# Fitting a nanobody to a mixed hydrophobic and charged surface

This site poses a problem of mixed chemistry: exposed phenylalanines lie among aspartates, glutamines and an arginine, spread over helices and loops. A binder must cover greasy patches without stranding polar groups away from water. The target is a bacterial carboxymuconolactone decarboxylase-like domain-containing protein.

Target sequence: MARLCAVNLQRETPMSDLPQPDASLFGDIAPKFAQLTDEVLFADLWQRPALSPRERSLVTVAALVALYRPQQLPFHLSRALDNGLRHDELAEAIAHLAFYAGWPCAASALPLLRAATASAA

Starting nanobody: QVQLVETGGGLVQAGGSLRLSCAASGSTSSIVRVGWFRQAPGKEREFVATIEWISGNTYYADSVKGRFTISRDNGKNMVYLQMHSLKPEDTAIYYCAAFGFPFGSDSNEFNYWGQGTQVTVSS

Predicted starting complex, target first:
Amino acid sequence: MARLCAVNLQRETPMSDLPQPDASLFGDIAPKFAQLTDEVLFADLWQRPALSPRERSLVTVAALVALYRPQQLPFHLSRALDNGLRHDELAEAIAHLAFYAGWPCAASALPLLRAATASAA
Amino acid sequence: QVQLVETGGGLVQAGGSLRLSCAASGSTSSIVRVGWFRQAPGKEREFVATIEWISGNTYYADSVKGRFTISRDNGKNMVYLQMHSLKPEDTAIYYCAAFGFPFGSDSNEFNYWGQGTQVTVSS
Repeated sequence: MARLCAVNLQRETPMSDLPQPDASLFGDIAPKFAQLTDEVLFADLWQRPALSPRERSLVTVAALVALYRPQQLPFHLSRALDNGLRHDELAEAIAHLAFYAGWPCAASALPLLRAATASAA
Repeated sequence: QVQLVETGGGLVQAGGSLRLSCAASGSTSSIVRVGWFRQAPGKEREFVATIEWISGNTYYADSVKGRFTISRDNGKNMVYLQMHSLKPEDTAIYYCAAFGFPFGSDSNEFNYWGQGTQVTVSS
């Protein structure tokens, strides 16, 4: 929800036409869901030592590819790269999944992997 | 939700140096990368530098390579932009931005933004 107008009357110096709110849509309409995501999923579960962050990223990406969740893949592919998975490892995992979860979901994930590795673009 | 606050802006003469700081708070466990952007009056916002949150890999716009350094303090949620050899063309509002969990958006772009800090480089 990045809609908005220039209601900031010189108290701040935001970007021209794009006020800041938005990227976090669930926080305004589903605050409990946002709270659980932040406090339980990312701040607790992802921090548990039984799996490393790298391993958790691989499991997460695999599930999102297999269940055809392209809206959530860009973030988790970027997180996987940040957690130490290489582009070639992620491409290999996607190719592997084509044989277990179906070719179309794997093929749909590859452009998202390319976009995630384009860090400054 | 991630909140970002920039500090360290100010007036500096050409050839001078300045260090900007960005404090991240809130749900920082979902941050993947942090970056700096800038916007001069009448111009579009432009990319300056980015750092991956865990790996520490950095990337720079060509216009600032060799002059600016982005870094992160280990153990703190602080990101810095060290600016050297400043030019009048670097005058802009500098924004800290983060890519964190988008809560339903499928964006792979920066989705959390600070309010900006002014940097003015005089001749």

All structures and binding outcomes here are computed predictions, not laboratory measurements. Each round makes substitutions in the parent, the best design so far. Numbering is sequential along each chain, and CDR1 to CDR3 are the nanobody's binding loops.

## Round 1

What do S27P and N111L do? The predicted effect is strongly negative, and the parent stays. In CDR1, proline lacks the hydroxyl that Ser27 offers target Asp38, while CDR3's Asn111 only grazes target Asp22 and Ala23. The variant has no reliable pose, so the lost hydrogen bond is only a possible cause.

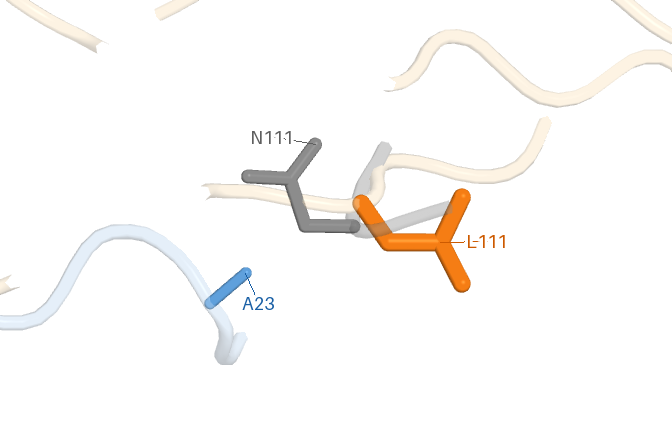
N111L overlaid on the parent's pose near target Ala23, with the old side chain gray, the new one orange and the target blue. Only one of the repeated predictions is pictured each time, with dashes for its possible hydrogen bonds; only those that persist from model to model count as bonds in the text.

## Round 2

How do S30N and F101N fare? Their predicted effect is large and negative. CDR1's Ser30 rests against target Phe42, and CDR3's Phe101 against target Thr37, Phe42 and Phe75. A small amide probably replaces that ring poorly, though either substitution could contribute.

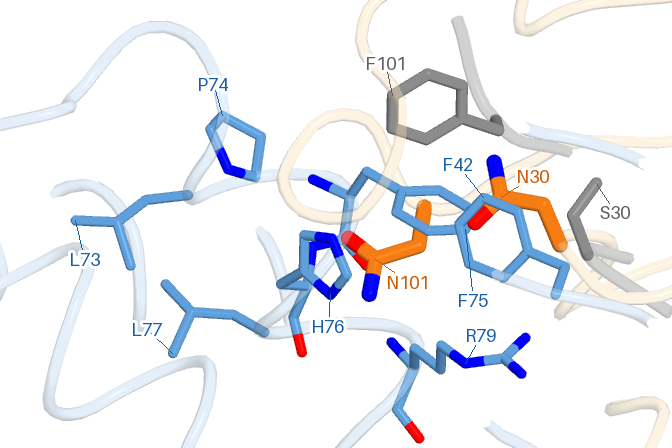
F101N and S30N overlaid near target Phe42, Phe75 and Arg79.

## Round 3

What follows from I31Y and V32I in CDR1? The prediction turns sharply negative. Binder Ile31 is peripheral, but Val32 nestles among target Phe75, Ser78, Arg79 and Asp82. Both replacements add bulk, which may crowd the loop against this helix.

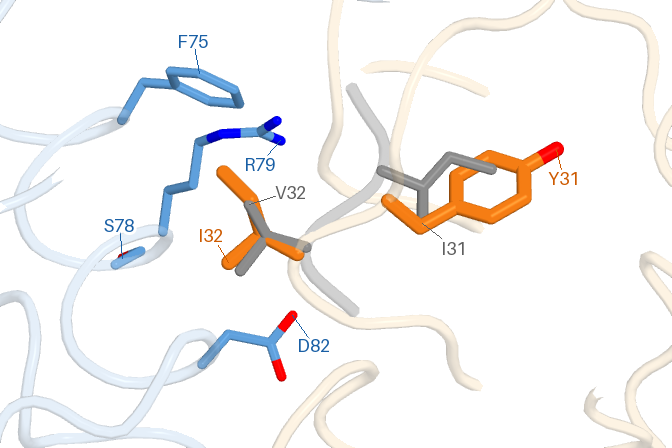
V32I and I31Y overlaid beside target Phe75, Ser78, Arg79 and Asp82.

## Round 4

What happens with I31E, I54N and Y112N? The predicted effect is heavily negative. Of the three binder positions, only CDR2's Ile54 is firmly engaged, meeting target Asp82 through packing and a backbone hydrogen bond. Glu31 might repel that same aspartate, but the contacts do not single out a cause.

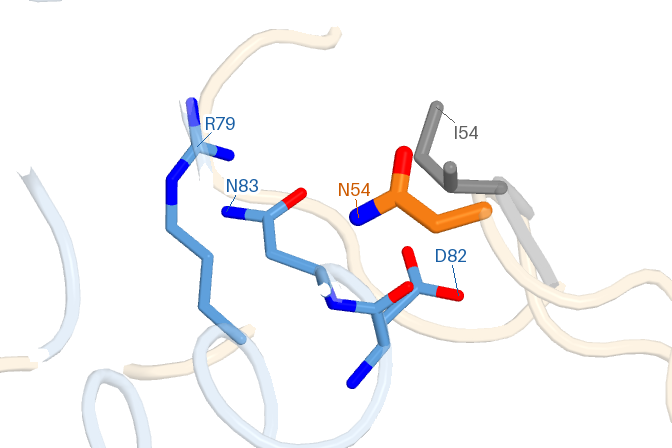
I54N overlaid near target Arg79, Asp82 and Asn83.

## Round 5

Where do S27L and F101I lead? They have a strongly negative predicted effect. Leucine cannot keep binder Ser27's hydrogen bond to target Asp38. Isoleucine keeps position 101 hydrophobic, but its branched shape may fit the target's phenylalanines less well than a flat ring.

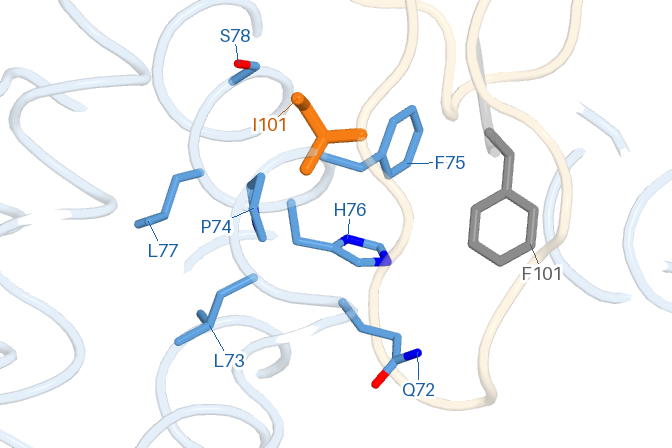
F101I overlaid near target Pro74, Phe75 and His76.

## Round 6

How does the design respond to S30R and S55Y? The predicted effect is negative by a wide margin. Binder Ser30 touches target Phe42, and the backbone of CDR2's Ser55 bonds to target Asp82. Both serines become much larger residues, and this round alone cannot separate their effects.

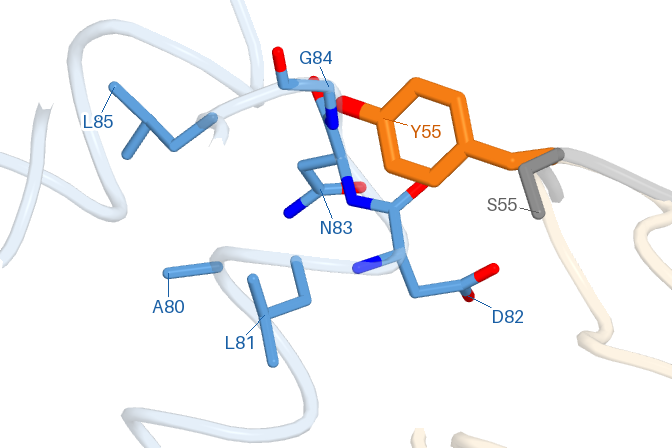
S55Y overlaid near target Leu81, Asp82 and Asn83.

## Round 7

What comes of S30M with R33T? The modelled outcome is strongly negative. Methionine adds bulk beside target Phe42, while threonine is probably too short to preserve the hydrogen bond from CDR1's Arg33 to target Ser78.

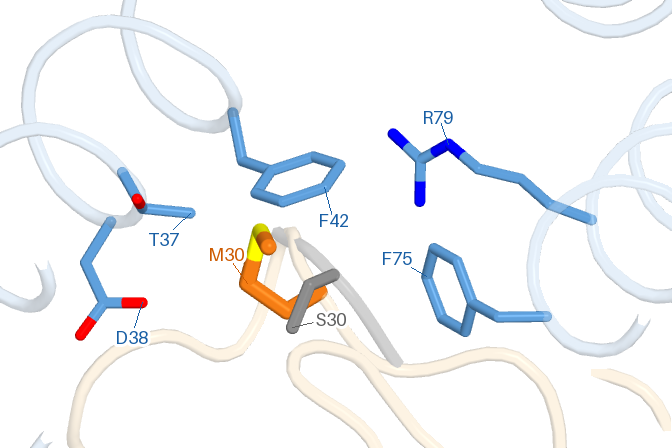
S30M overlaid near target Asp38, Phe42 and Arg79.

## Round 8

What about V32I with R33Y? The predicted effect is again large and negative. Tyrosine replaces the flexible arginine that reaches target Ser78, and isoleucine enlarges a side chain already against that helix. V32I also appears in round 3, which raises suspicion without isolating it.

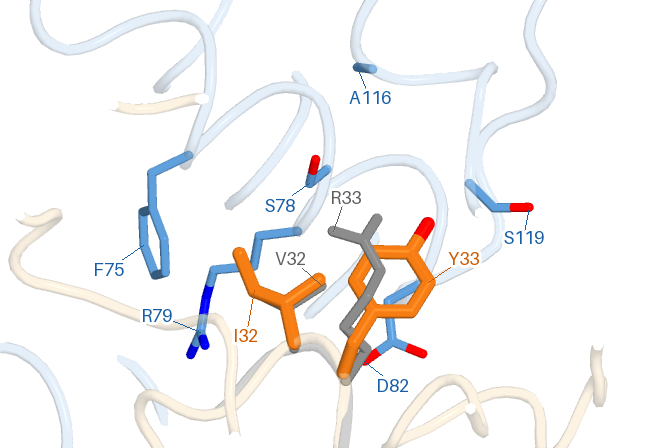
V32I and R33Y overlaid near target Phe75, Ser78, Asp82 and Ser119.

## Round 9

How do E52Y and I54F in CDR2 play out? The prediction is sharply negative. Removing binder Glu52 should relieve repulsion from target Asp82, but two new rings may disturb the backbone hydrogen bonds that this loop makes to the same aspartate.

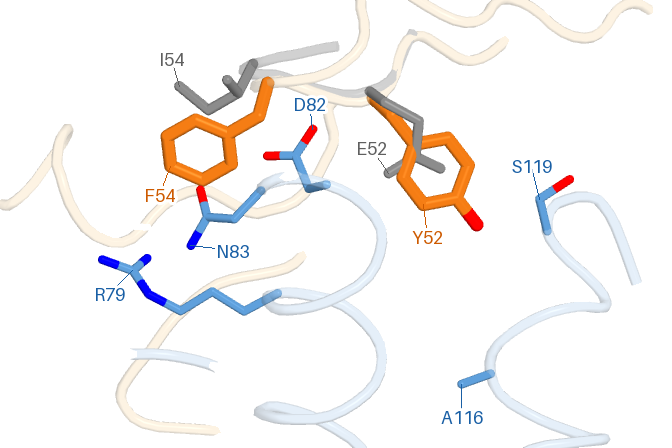
I54F and E52Y overlaid near target Arg79, Asp82 and Ser119.

## Round 10

What do S55R and N111L bring? Their predicted effect is strongly negative, so the starting design is still the parent. Binder Ser55 bonds to target Asp82 through its backbone, which arginine also has, and Asn111 hardly reaches the target. These contacts leave the result unexplained.

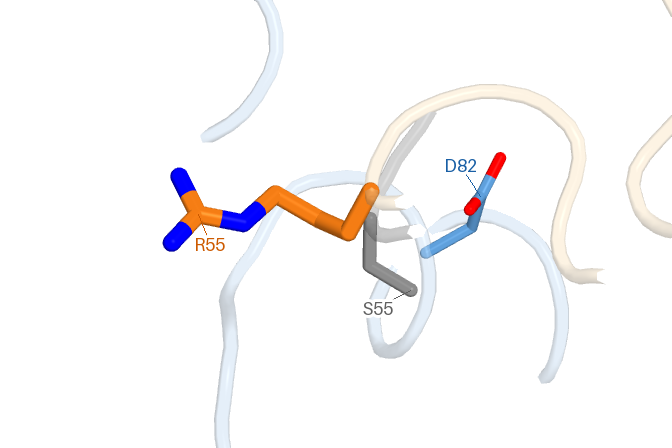
S55R overlaid beside target Asp82.

## Round 11

What happens when S30R is paired with I54T? The predicted effect is positive, and both substitutions enter the parent. Where binder Ser30 touches only target Phe42, Arg30 also lies against target Leu25 and forms salt bridges with Asp22 and Asp38. Its hydrocarbon stem and charged tip appear to suit this mixed patch. Binder Thr54 keeps isoleucine's contacts with target Asp82 and adds a side-chain hydrogen bond.

The pose shifts, bringing binder Phe101 against target Leu25 and pairing the backbones of binder Phe103 and target Ser24, while some CDR1 packing is lost. Neither substitution earns sole credit, but S55Y now looks the likelier problem in round 6.

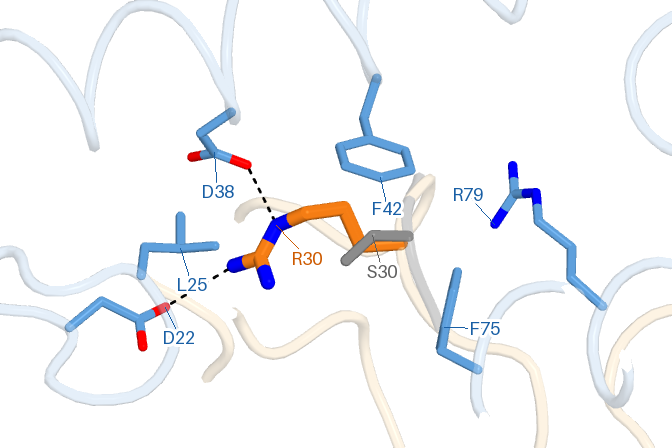
S30R with target Asp22, Leu25, Asp38 and Phe42.

## Round 12

How do R30F, F103W and S107W fare? The predicted effect is heavily negative. Phenylalanine cannot form binder Arg30's salt bridges. In CDR3, tryptophan may overfill Phe103's place among target Leu25, Phe26, Phe33 and Thr37, whereas binder Ser107 only brushes target Pro74.

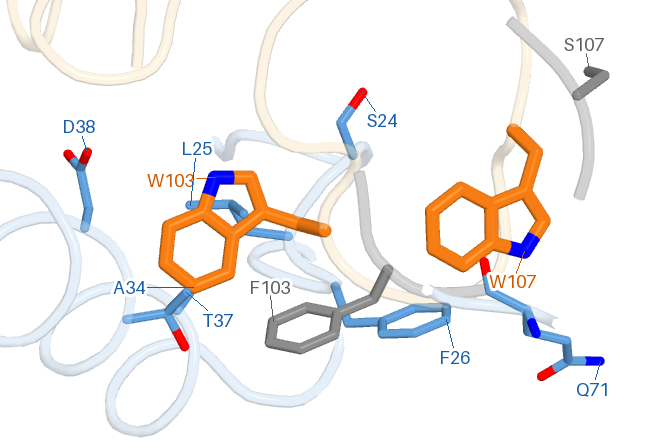
F103W and S107W overlaid near target Leu25, Phe26, Thr37 and Gln71.

## Round 13

What do F103V and G104L do in CDR3? They have a positive predicted effect and are carried forward. Binder Val103 gives up target Thr37 but keeps the ring's other contacts, and its backbone gains a hydrogen bond to target Gln72. Binder Leu104 packs against target Phe26 and Gln71, which glycine scarcely reaches, and binder Ser105 pairs backbones with target Gln71. Spreading hydrophobic bulk over two positions may fit this surface better.

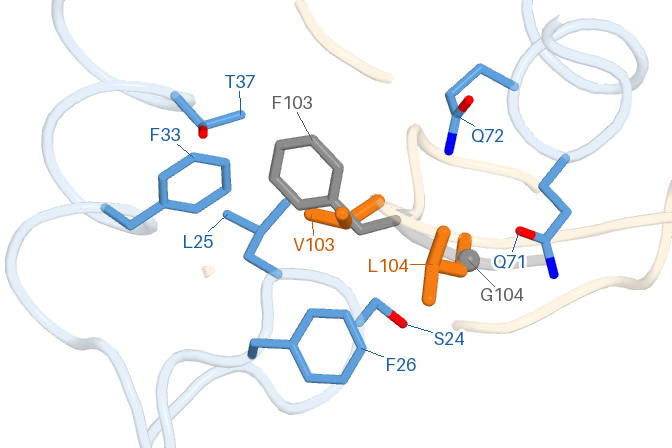
F103V and G104L with target Ser24, Leu25, Phe26, Gln71 and Gln72.

## Round 14

Where do T54I and F101E lead? The predicted effect is large and negative. Isoleucine removes a hydrogen bond to target Asp82, though the starting design tolerates it. Glutamate is the stronger suspect, since it puts a charge where binder Phe101 meets target Leu25, Thr37, Phe42 and Phe75.

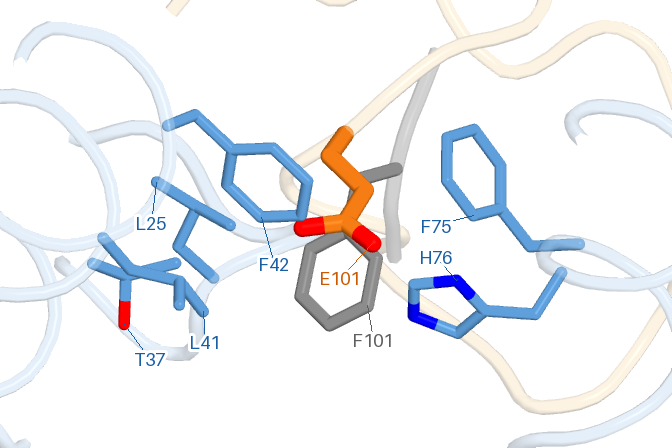
F101E overlaid among target Leu25, Thr37, Phe42 and Phe75.

## Round 15

What follows from S55H and P102H? The computed effect is strongly negative. Binder Ser55 bonds through its backbone to target Asp82, and CDR3's Pro102 lies against target Phe75. Histidine may crowd the first site or loosen a loop shape that proline holds at the second.

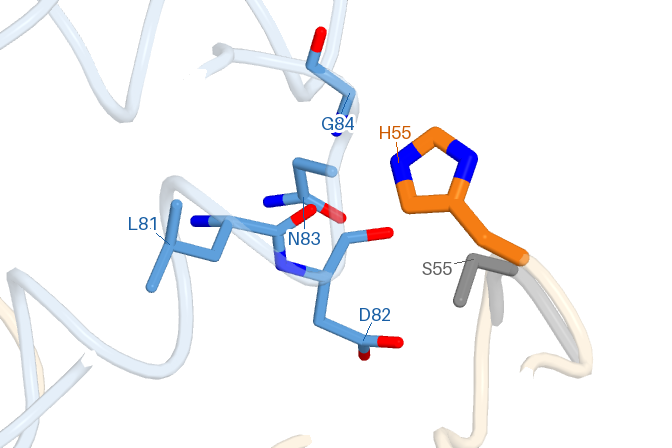
S55H overlaid near target Leu81, Asp82, Asn83 and Gly84.

## Round 16

How does the design respond to Y59G, F99Y and N108G? The predicted effect is positive, and all three join the parent. In CDR3, Tyr99 loses phenylalanine's contact with target Ser78 but still packs against target Phe75, adding a hydrogen bond to its backbone.

The glycines shed contacts: those of CDR2's Tyr59 with target Ala120 and Ala121, and those of CDR3's Asn108 with target Pro74, Ser78 and Ser119, all but vanish. Binder Arg33 gains a bond to the backbone of target Ser119, while binder Val103 leaves target Phe33. The new hydrogen bonds may outweigh these losses, but the contacts do not show whether the glycines help.

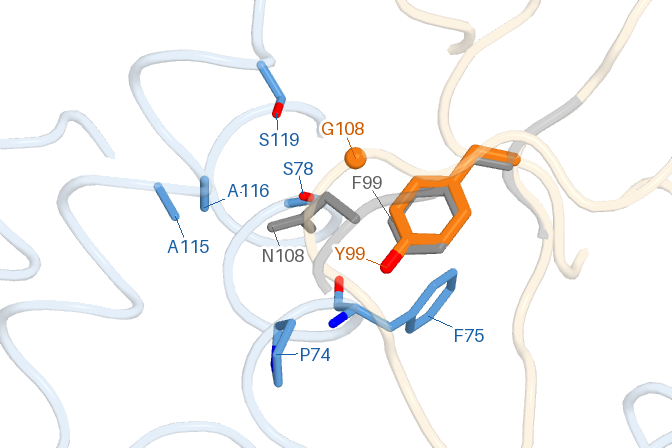
F99Y and N108G with target Pro74, Phe75, Ser78 and Ser119.

## Round 17

What comes of T54D, P102K and D106W? The prediction is sharply negative. Aspartate puts a like charge beside target Asp82, where binder Thr54 supplies a hydrogen bond, and lysine replaces the proline against target Phe75. Either could be costly, while binder Asp106 only skims target Pro74.

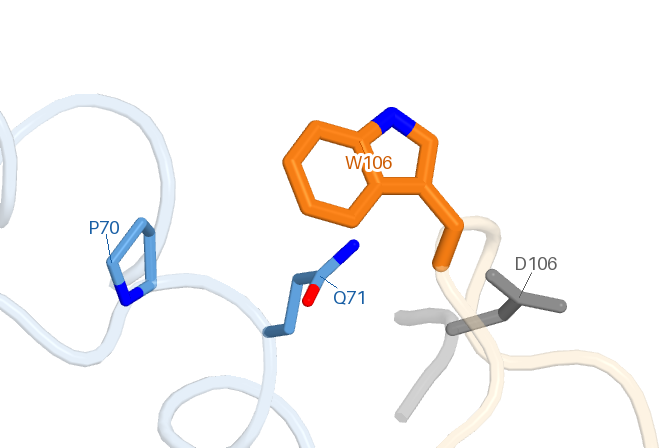
D106W overlaid near target Pro70 and Gln71.

## Round 18

What do S29I, Y99L and V103N bring? Their predicted effect is strongly negative, and the parent stays. Leucine cannot make binder Tyr99's hydrogen bond, and asparagine sets a polar group against target Leu25 and Phe26. Isoleucine might also disturb the backbone bond from CDR1's Ser29 to target Arg79.

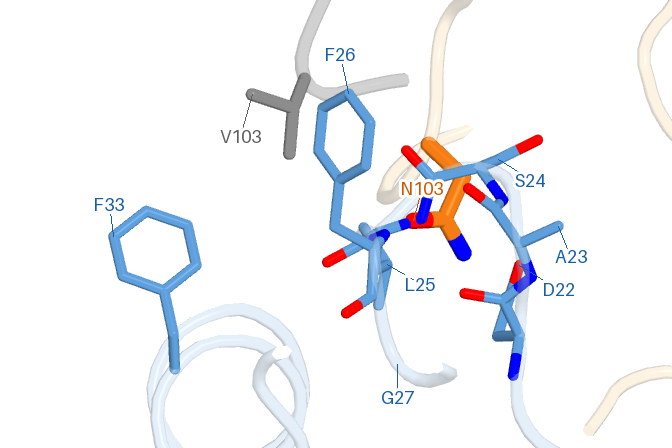
V103N overlaid near target Ser24, Leu25 and Phe26.

## What this target wants

The best design comes from round 16 and carries S30R, I54T, Y59G, F99Y, F103V, G104L and N108G. Their combined predicted effect over the start is strongly positive, and the interface is modelled with confidence.

Final nanobody: QVQLVETGGGLVQAGGSLRLSCAASGSTSRIVRVGWFRQAPGKEREFVATIEWTSGNTGYADSVKGRFTISRDNGKNMVYLQMHSLKPEDTAIYYCAAYGFPVLSDSGEFNYWGQGTQVTVSS

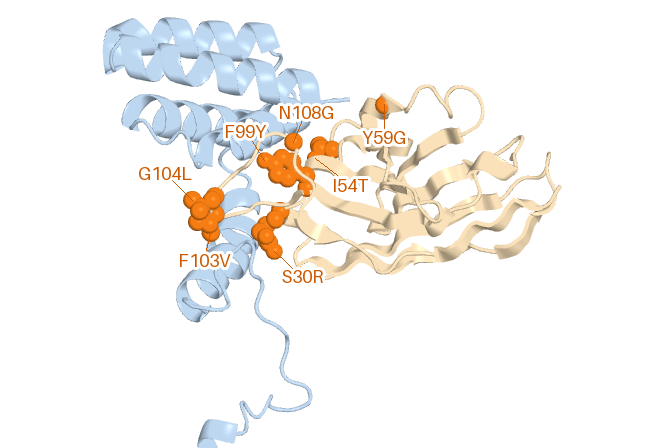
The final complex, with the target pale blue, the binder pale orange and side chains that differ from the start as orange spheres.

No substitution is tested alone, and none of the rejected variants has a reliable pose, so preferences at single positions are inferences.

In CDR1, the predictions favor arginine at position 30 to bridge target Asp22 and Asp38, alongside the binder's original Ser27, Val32 and Arg33. In CDR2, they favor backbone hydrogen bonds from positions 53 to 55 to target Asp82, with small hydroxyl side chains at 54 and 55.

In CDR3, they favor Tyr99, Phe101 and Pro102 around target Phe75, with the Phe101 ring also reaching target Leu25 and Phe42. Aliphatic side chains at binder positions 103 and 104 cover target Phe26.

The predictions disfavor combinations that replace binder Phe101 or Pro102, enlarge positions 32 or 55, put an acid at 54, or make position 103 polar or very bulky.